User: Which surface does this 67-residue minibinder cover on its target, a bacterial glyoxalase/fosfomycin resistance/dioxygenase domain-containing protein?

Target: MEQVLAVRPFVPAKDFEVSKRFYQALGFRISLENAEIAAMKLGGFGFILQNYYVEEWAGNFMMQLMVRDLDAWWRDTDPDKLAADFGTRPARAPAMQPWGLRVGYIVDPSGVLWHVAEAAF

Starting binder: QRKLSKRKPAIEYPAGAISDMSKVLQLLTLAEVNGSEIYSKQNPDDTITFEAEDEDIAEKVKEILDQ

In silico complex, binder last:
């Protein structure tokens, strides 16, 4: 019998409503929410956005989004426009990394770093 | 043959029904354990509608919210 039912990242938000809009623009849908948390879903995956922020924790918080076609995803999502619209740190366009994956970088409104990476298969 | 419209059960509660984070997490866990989805929508009249995949899940949602 499998004992583990879920593993849930709690992603911080400095401004909860701004972060919700950011992740919706990134393609996430909110399933369940209240004033303290929002369950952010994309495909069969997700995380919990929490209305709670500690700068030290957010500043070294990282997430990874694996996509099939990074150039298409990047073009369709337009992370440079997203960063301009939300006033976040600049996105970094996809490039091959020493560990063998093409990765683009996006920073959310709270300083959370996302590695958007292309599947190799 | 005519394509049948699937109607997912919807349950209405006062907005305060999930003011406690533990309720949100319990509903999320219910969805995960059952391989299903549960959605909430805030209504203009200060109520929340919960949409479940089927009546069995909807009954379990009620059990959690009525505690």
């Amino acid at each position: 019998m499998e004992q583990v039912l879920a593993v849930r990242p709690f992603v911080p938000a400095k401004d909860f409503e701004v972060s919700k809009r950011f992740y919706q623009a990134l393609g996430f849908r909110i399933s369940l929410e209240n004033a303290e948390i929002a369950a952010m879903k994309l495909g069969g995956f997700g995380f919990i956005l929490q209305n709670y922020y500690v700068e030290e924790w957010a500043g070294n918080f990282m997430m990874q989004l694996m996509v099939r076609d990074l150039d298409a995803w990047w073009r369709d999502t337009d992370p440079d426009k997203l960063a301009a619209d939300f006033g976040t740190r600049p996105a970094r366009a996809p490039a091959m990394q020493p560990w063998g994956l093409r990765v683009g970088y996006i920073v959310d409104p709270s300083g959370v770093l996302w590695h958007v990476a292309e599947a190799a298969f | 043959q005519r394509k049948l419209s699937k109607r997912k059960p919807a349950i209405e509660y006062p907005a305060g029904a999930i003011s406690d984070m533990s309720k949100v997490l319990q509903l999320l866990t219910l969805a995960e354990v059952n391989g299903s989805e549960i959605y909430s929508k805030q209504n203009p009249d200060d109520t929340i509608t919960f949409e479940a995949e089927d009546e069995d899940i909807a009954e379990k949602v009620k059990e959690i919210l009525d505690q």

Reply: It covers strands bearing the target's hydrophobic F10, L32, I37, A39 and I48, bordered by loops carrying L5, R8, N34 and E36. The binder's second helix lies across this patch, and its second strand pairs with target S31. All structures and binding effects here, however plausible, are computed rather than measured.

User: Is L25D+L28N+T29G expected to keep, gain or lose binding?

Reply: In the second helix, L25 touches target F10 and I37, L28 meets target R8, A39 and I48, and T29 hydrogen-bonds to that arginine. The mutant is likely to lose binding heavily. No reliable pose emerges, perhaps because polar groups replace hydrophobic cover and glycine loosens the helix.

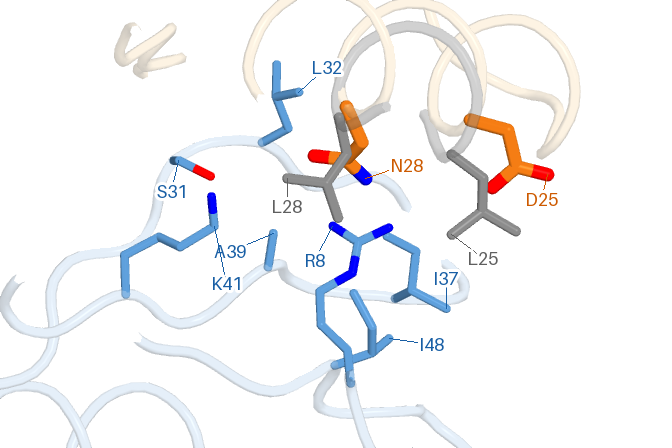
Binder L28N+L25D near target R8, I37 and I48, with old side chains gray, new ones orange and target residues blue. Only one of the repeated predictions is pictured each time, with dashes for its possible hydrogen bonds; some don't hold up in repeat predictions, and the text doesn't count them.

User: Is I18V+L27M+L28R+Y39F predicted to bind more strongly?

Reply: Besides L28, this changes I18, backbone-bonded to target N34, L27, against target L32, and Y39, over target R29, I30 and S31. It appears to bind far more weakly, with no dependable placement. An arginine beside target R8 may be repelled.

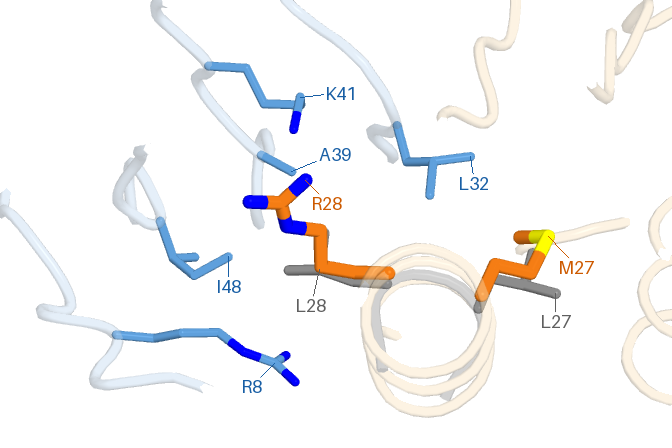
Binder L28R+L27M near target R8 and L32.

User: What's the binding outcome of L25M+L28A+Y39F+F50A?

Reply: F50, in the third strand, touches target L32, adding to the cover from the two leucines and tyrosine. A large reduction is predicted. The complex is uncertain, but two alanines could leave hydrophobic gaps.

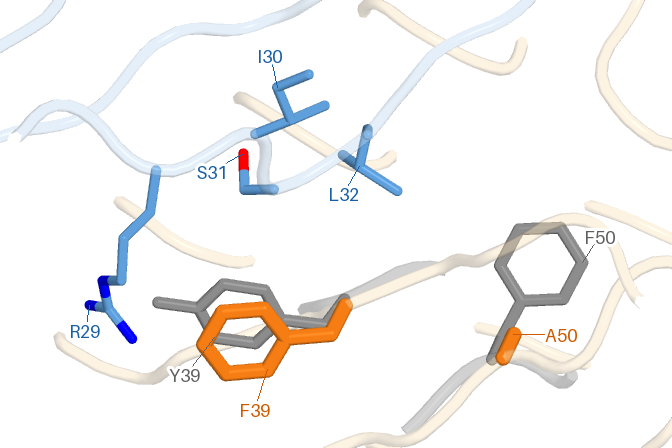
Binder Y39F+F50A beside target R29 through L32.

User: Is binding enhanced by L28F+E32I+V33R+I38L?

Reply: Beyond L28, binder E32 forms a salt bridge with target R8, while V33 and I38 touch target L5 and L32 respectively. Predicted binding is greatly diminished, without a trustworthy pose. Removing the acid while adding a positive charge nearby probably suits target R8 poorly.

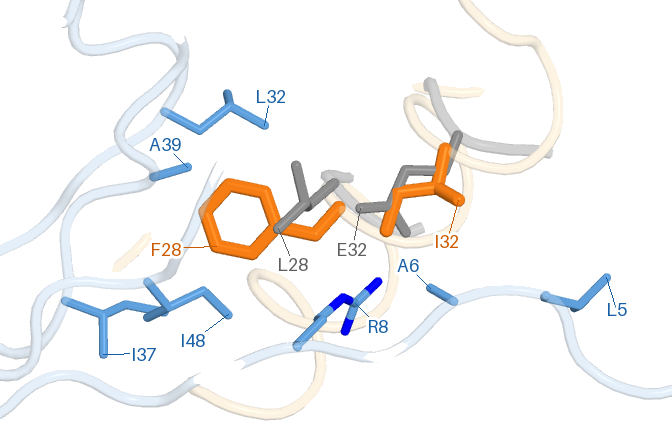
Binder L28F+E32I, overlaid on the earlier design's pose, near target L5, R8 and I48.

User: Does L27I+L28T+E32K, changing two leucines on the patch and the partner of target R8, leave binding intact?

Reply: No, it severely impairs modelled binding, and placement is unclear. Lysine may repel target R8, and beta-branched isoleucine and threonine generally suit helices less than leucine.

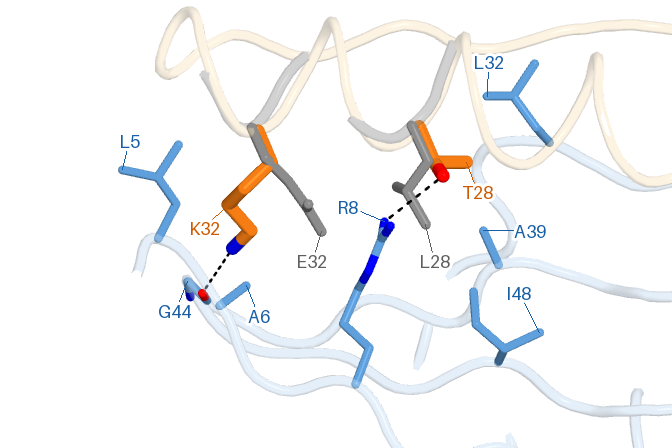
Binder L28T+E32K near target L5, R8 and A39.

User: L27N+L28I+Y39F spares that salt bridge but changes the same leucines and the tyrosine over target S31. Should it keep, gain or lose binding?

Reply: It is likely to lose much of it, and no convincing complex forms. The patch may need the leucines' shape as well as their hydrophobicity, though neither change is isolated.

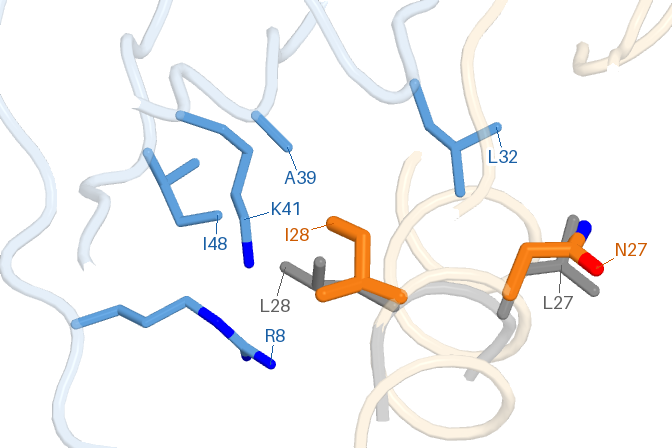
Binder L28I+L27N near target R8, L32 and A39.

User: Is R2Y+E32D+S40N predicted to bind more strongly?

Reply: Binder R2 has no steady contact, E32 pairs with target R8, and S40 bonds backbone to backbone with target S31. Yes, it appears to bind far more strongly, and becomes the working design. D32 keeps the salt bridge and takes over from V33 against target L5. N40 keeps the strand pairing, touches target L32 and hydrogen-bonds to the backbone of target E33. Binder E37 gains a salt bridge to target R29, while Y2 stays unengaged. The longer amide and shorter acid plausibly fit the patch's edges better, but their contributions cannot be separated.

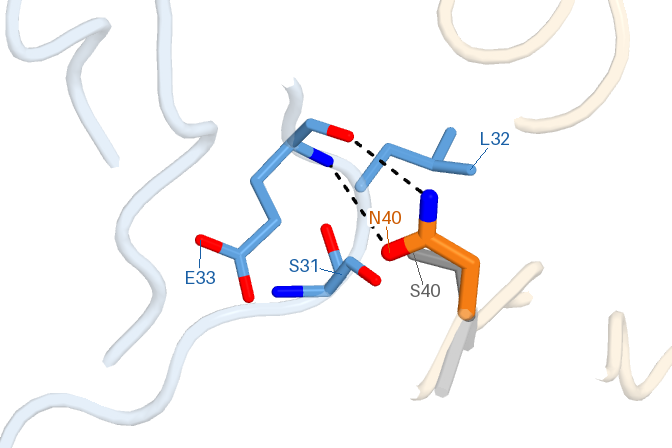
Binder S40N beside target S31, L32 and E33.

User: What's the outcome of adding M21V+L27F+N40R?

Reply: M21 touches target E36 and I37 and backbone-bonds to the former, L27 meets target L32, and N40 holds the strand edge. A large reduction in binding is predicted. With no reliable pose, crowding around target L32 is only a possibility.

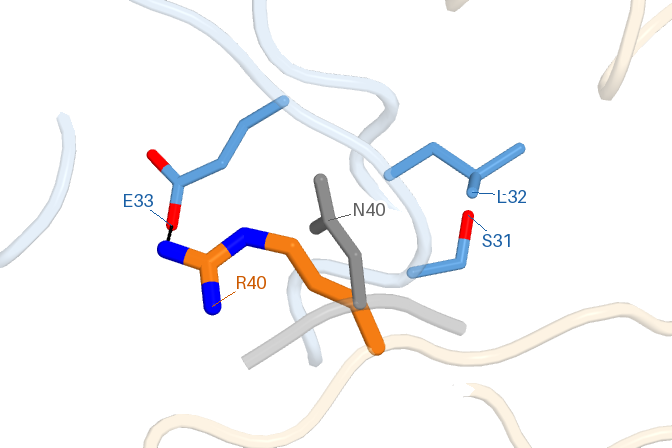
Binder N40R beside target S31, L32 and E33.

User: Is binding enhanced by I18G+L25M+F50Y, at positions touching target N34, I37 and L32 respectively?

Reply: No, predicted binding is diminished. Y50 retains its contact, but G18 lets go and M25 only grazes target I37. Binder M21 loses its hydrogen bond, and V24 leaves target L32 and E33. Flexible glycine may unsettle the first helix and its neighbours.

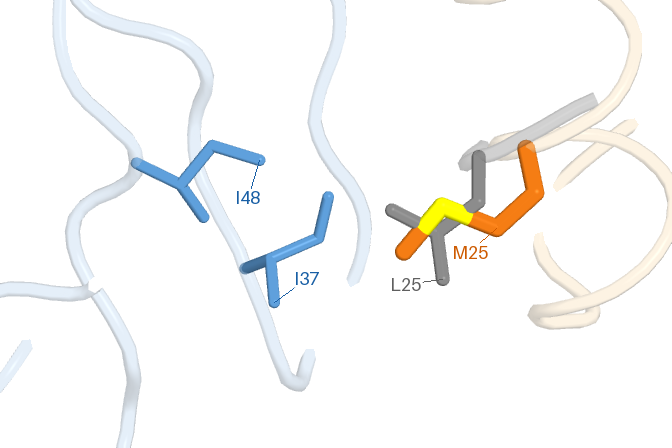
Binder L25M near target I37 and I48.

User: Does M21S+V24K+I38V leave binding intact?

Reply: V24 nestles among target L32, E33, N34 and I37, with M21 on target E36 and I37, and I38 on target L32. Computed binding is badly impaired, and the pose is unresolved. Burying lysine in that partly hydrophobic site would probably be costly.

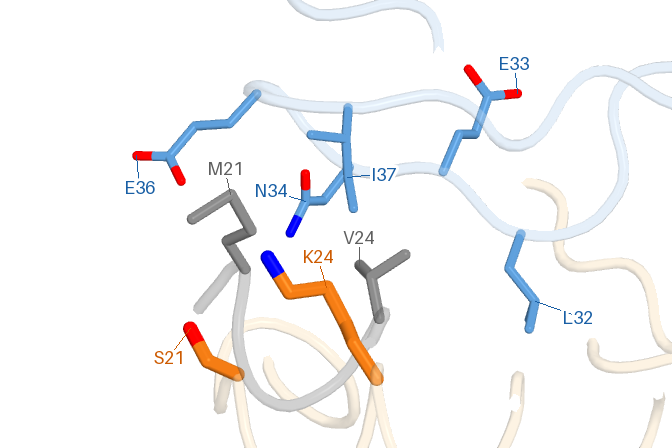
Binder V24K+M21S near target L32, E36 and I37.

User: Is A15N+V24F+N40G+E51I expected to keep, gain or lose binding?

Reply: Binder V24 and N40 both meet target L32 and E33, whereas A15 and E51 lack steady contacts. A large loss is likely. F24 keeps valine's partners and I18 gains target L32, but G40 retains only its backbone pairing. Binder S19, M21 and L25 lose their respective bonds or packing with target N34, E36 and I37, suggesting that the ring wedges the helix away.

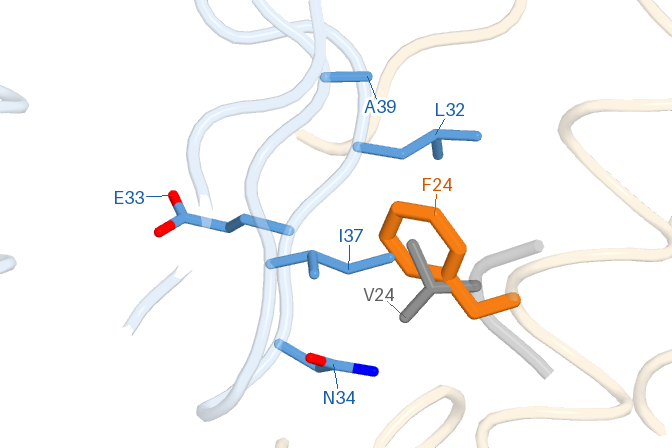
Binder V24F among target L32, E33, N34 and I37.

User: Is S19A+M21P+D56E+A58L predicted to bind more strongly?

Reply: S19 backbone-bonds to target N34, M21 meets target E36 and I37, and the third helix's D56 and A58 have no steady partners. Yes, it appears stronger, and these changes join the working design. A19 keeps its bond, and P21 keeps the packing without the hydrogen bond. E56 and L58 remain unengaged, and F50 leaves target L32. These contacts don't explain the gain, though proline might stiffen the start of the second helix.

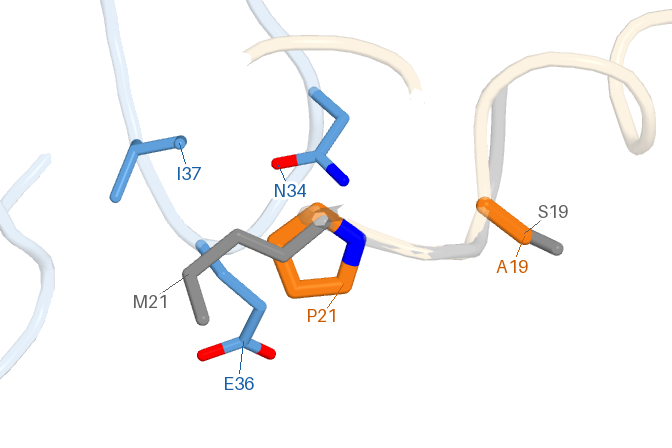
Binder M21P+S19A near target N34, E36 and I37.

User: What's the binding outcome of L25M+L28Q+V33N?

Reply: L25 now rests on target I37, L28 contacts target R8, L32, A39 and I48, and V33 brushes target L5. The prediction is a large reduction. M25 and N33 behave much as before, while V24 loses target E33. Q28 keeps target R8 and hydrogen-bonds to target K41 but abandons the hydrophobic partners, probably a poor trade.

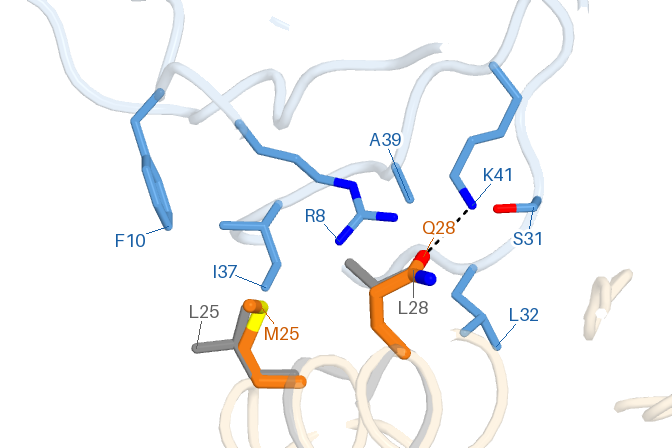
Binder L28Q+L25M near target R8, I37 and K41.

User: Is binding enhanced by G16E+Y39L+N43H?

Reply: Of these, only Y39 steadily touches the target, at S31. Predicted binding is essentially unaltered, so the working design stays. L39 keeps that contact and the others add none, suggesting the ring is dispensable.

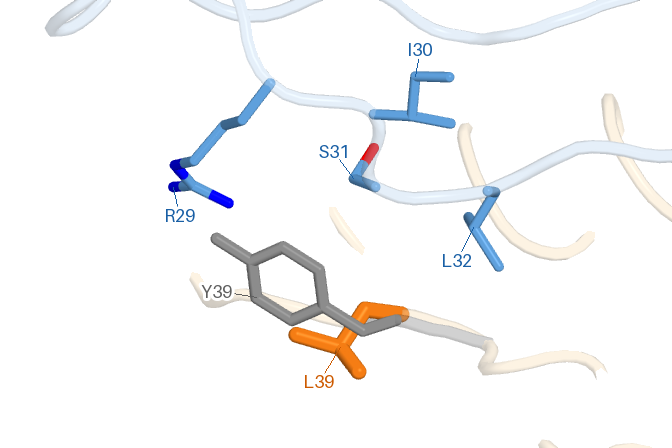
Binder Y39L beside target R29 through L32.

User: Does I18F+V24A+L28Y+V33A leave binding intact? It changes the central pair on target L32 and the residues by target N34 and L5.

Reply: No, it is predicted to impair binding severely, leaving no credible pose. Alanine may underfill position 24 while tyrosine overfills position 28.

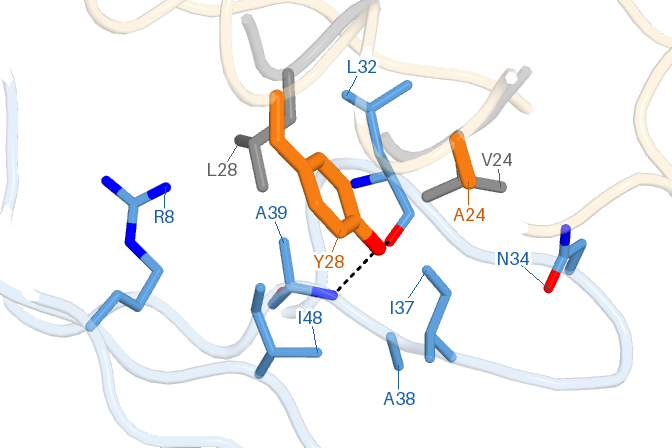
Binder L28Y+V24A near target R8, L32 and I37.

User: Should R7D+V33E+F50I keep, gain or lose binding?

Reply: Binder V33 skims target L5, while R7 and F50 have no steady contact here. It is likely to lose binding. The replacements engage no further, and I18 stops packing against target N34. The cause is unclear, though altered charge or folding could contribute.

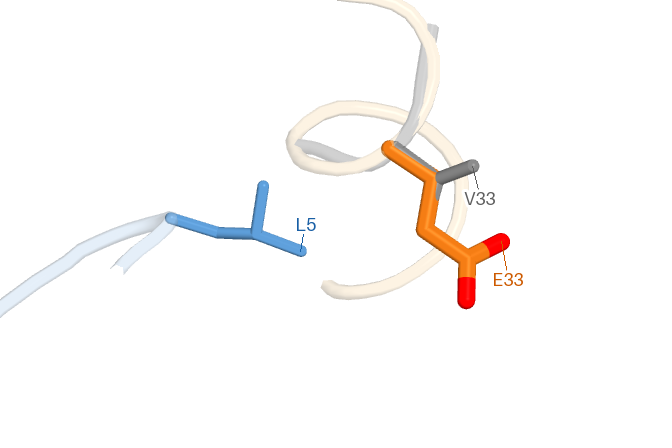
Binder V33E near target L5.

User: Is Y39L+D46G+I48V predicted to bind more strongly?

Reply: Y39 lies on target S31, while the binder's third-strand D46 and I48 have no steady target contact. No, it appears weaker. L39 still touches target S31, now joined by binder E37. Since an earlier mutant tolerates Y39L, the other changes, still off the interface, may disturb the binder's fold.

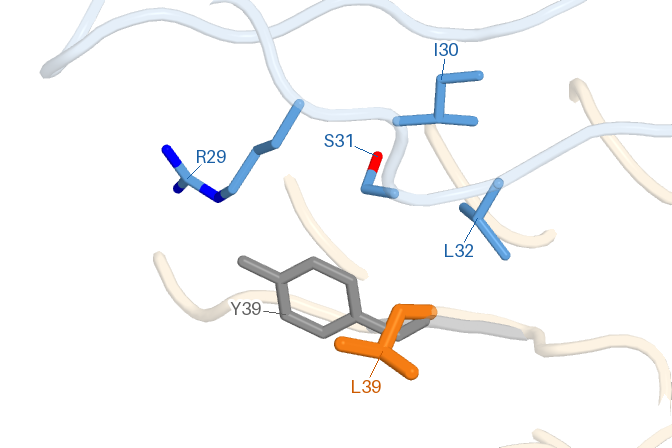
Binder Y39L near target R29, I30, S31 and L32.

User: Which design fares best overall, and what does this target want?

Reply: The working design carrying R2Y+S19A+M21P+E32D+S40N+D56E+A58L is predicted to bind far better than the start, with a confidently modelled interface.

Its sequence is: QYKLSKRKPAIEYPAGAIADPSKVLQLLTLADVNGSEIYNKQNPDDTITFEAEDEEILEKVKEILDQ

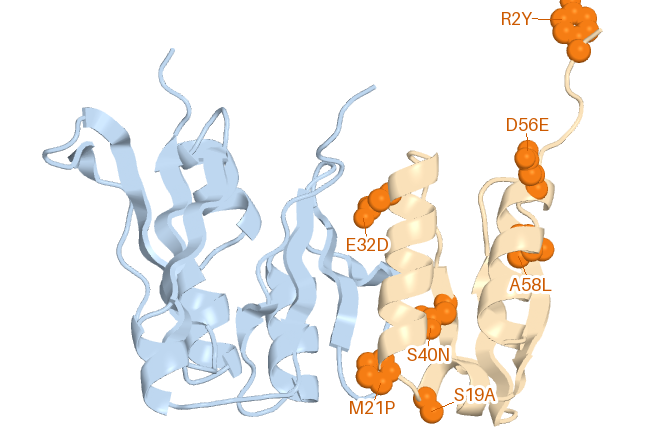
The whole final complex, with the target pale blue, the binder pale orange and side chains that differ from the start as orange spheres.

The predictions favor medium-sized aliphatic side chains over the target's L32, I37, A39 and I48: valine at binder position 24, leucines at 25, 27 and 28, and isoleucine at 38. Around them, they favor acids at 32 and 37 facing target R8 and R29, asparagine at 40 along the strand edge, backbone bonds from 18 and 19 to target N34, and proline at 21 against target E36 and I37. Position 39 appears to accept tyrosine or leucine.

Because the changes come in groups, each preference is an inference. The predictions argue against polar, charged or aromatic replacements in the central patch, removing the acid beside target R8, and introducing glycine at contact positions. Above all they favor keeping L28, since every mutant that replaces it fares far worse.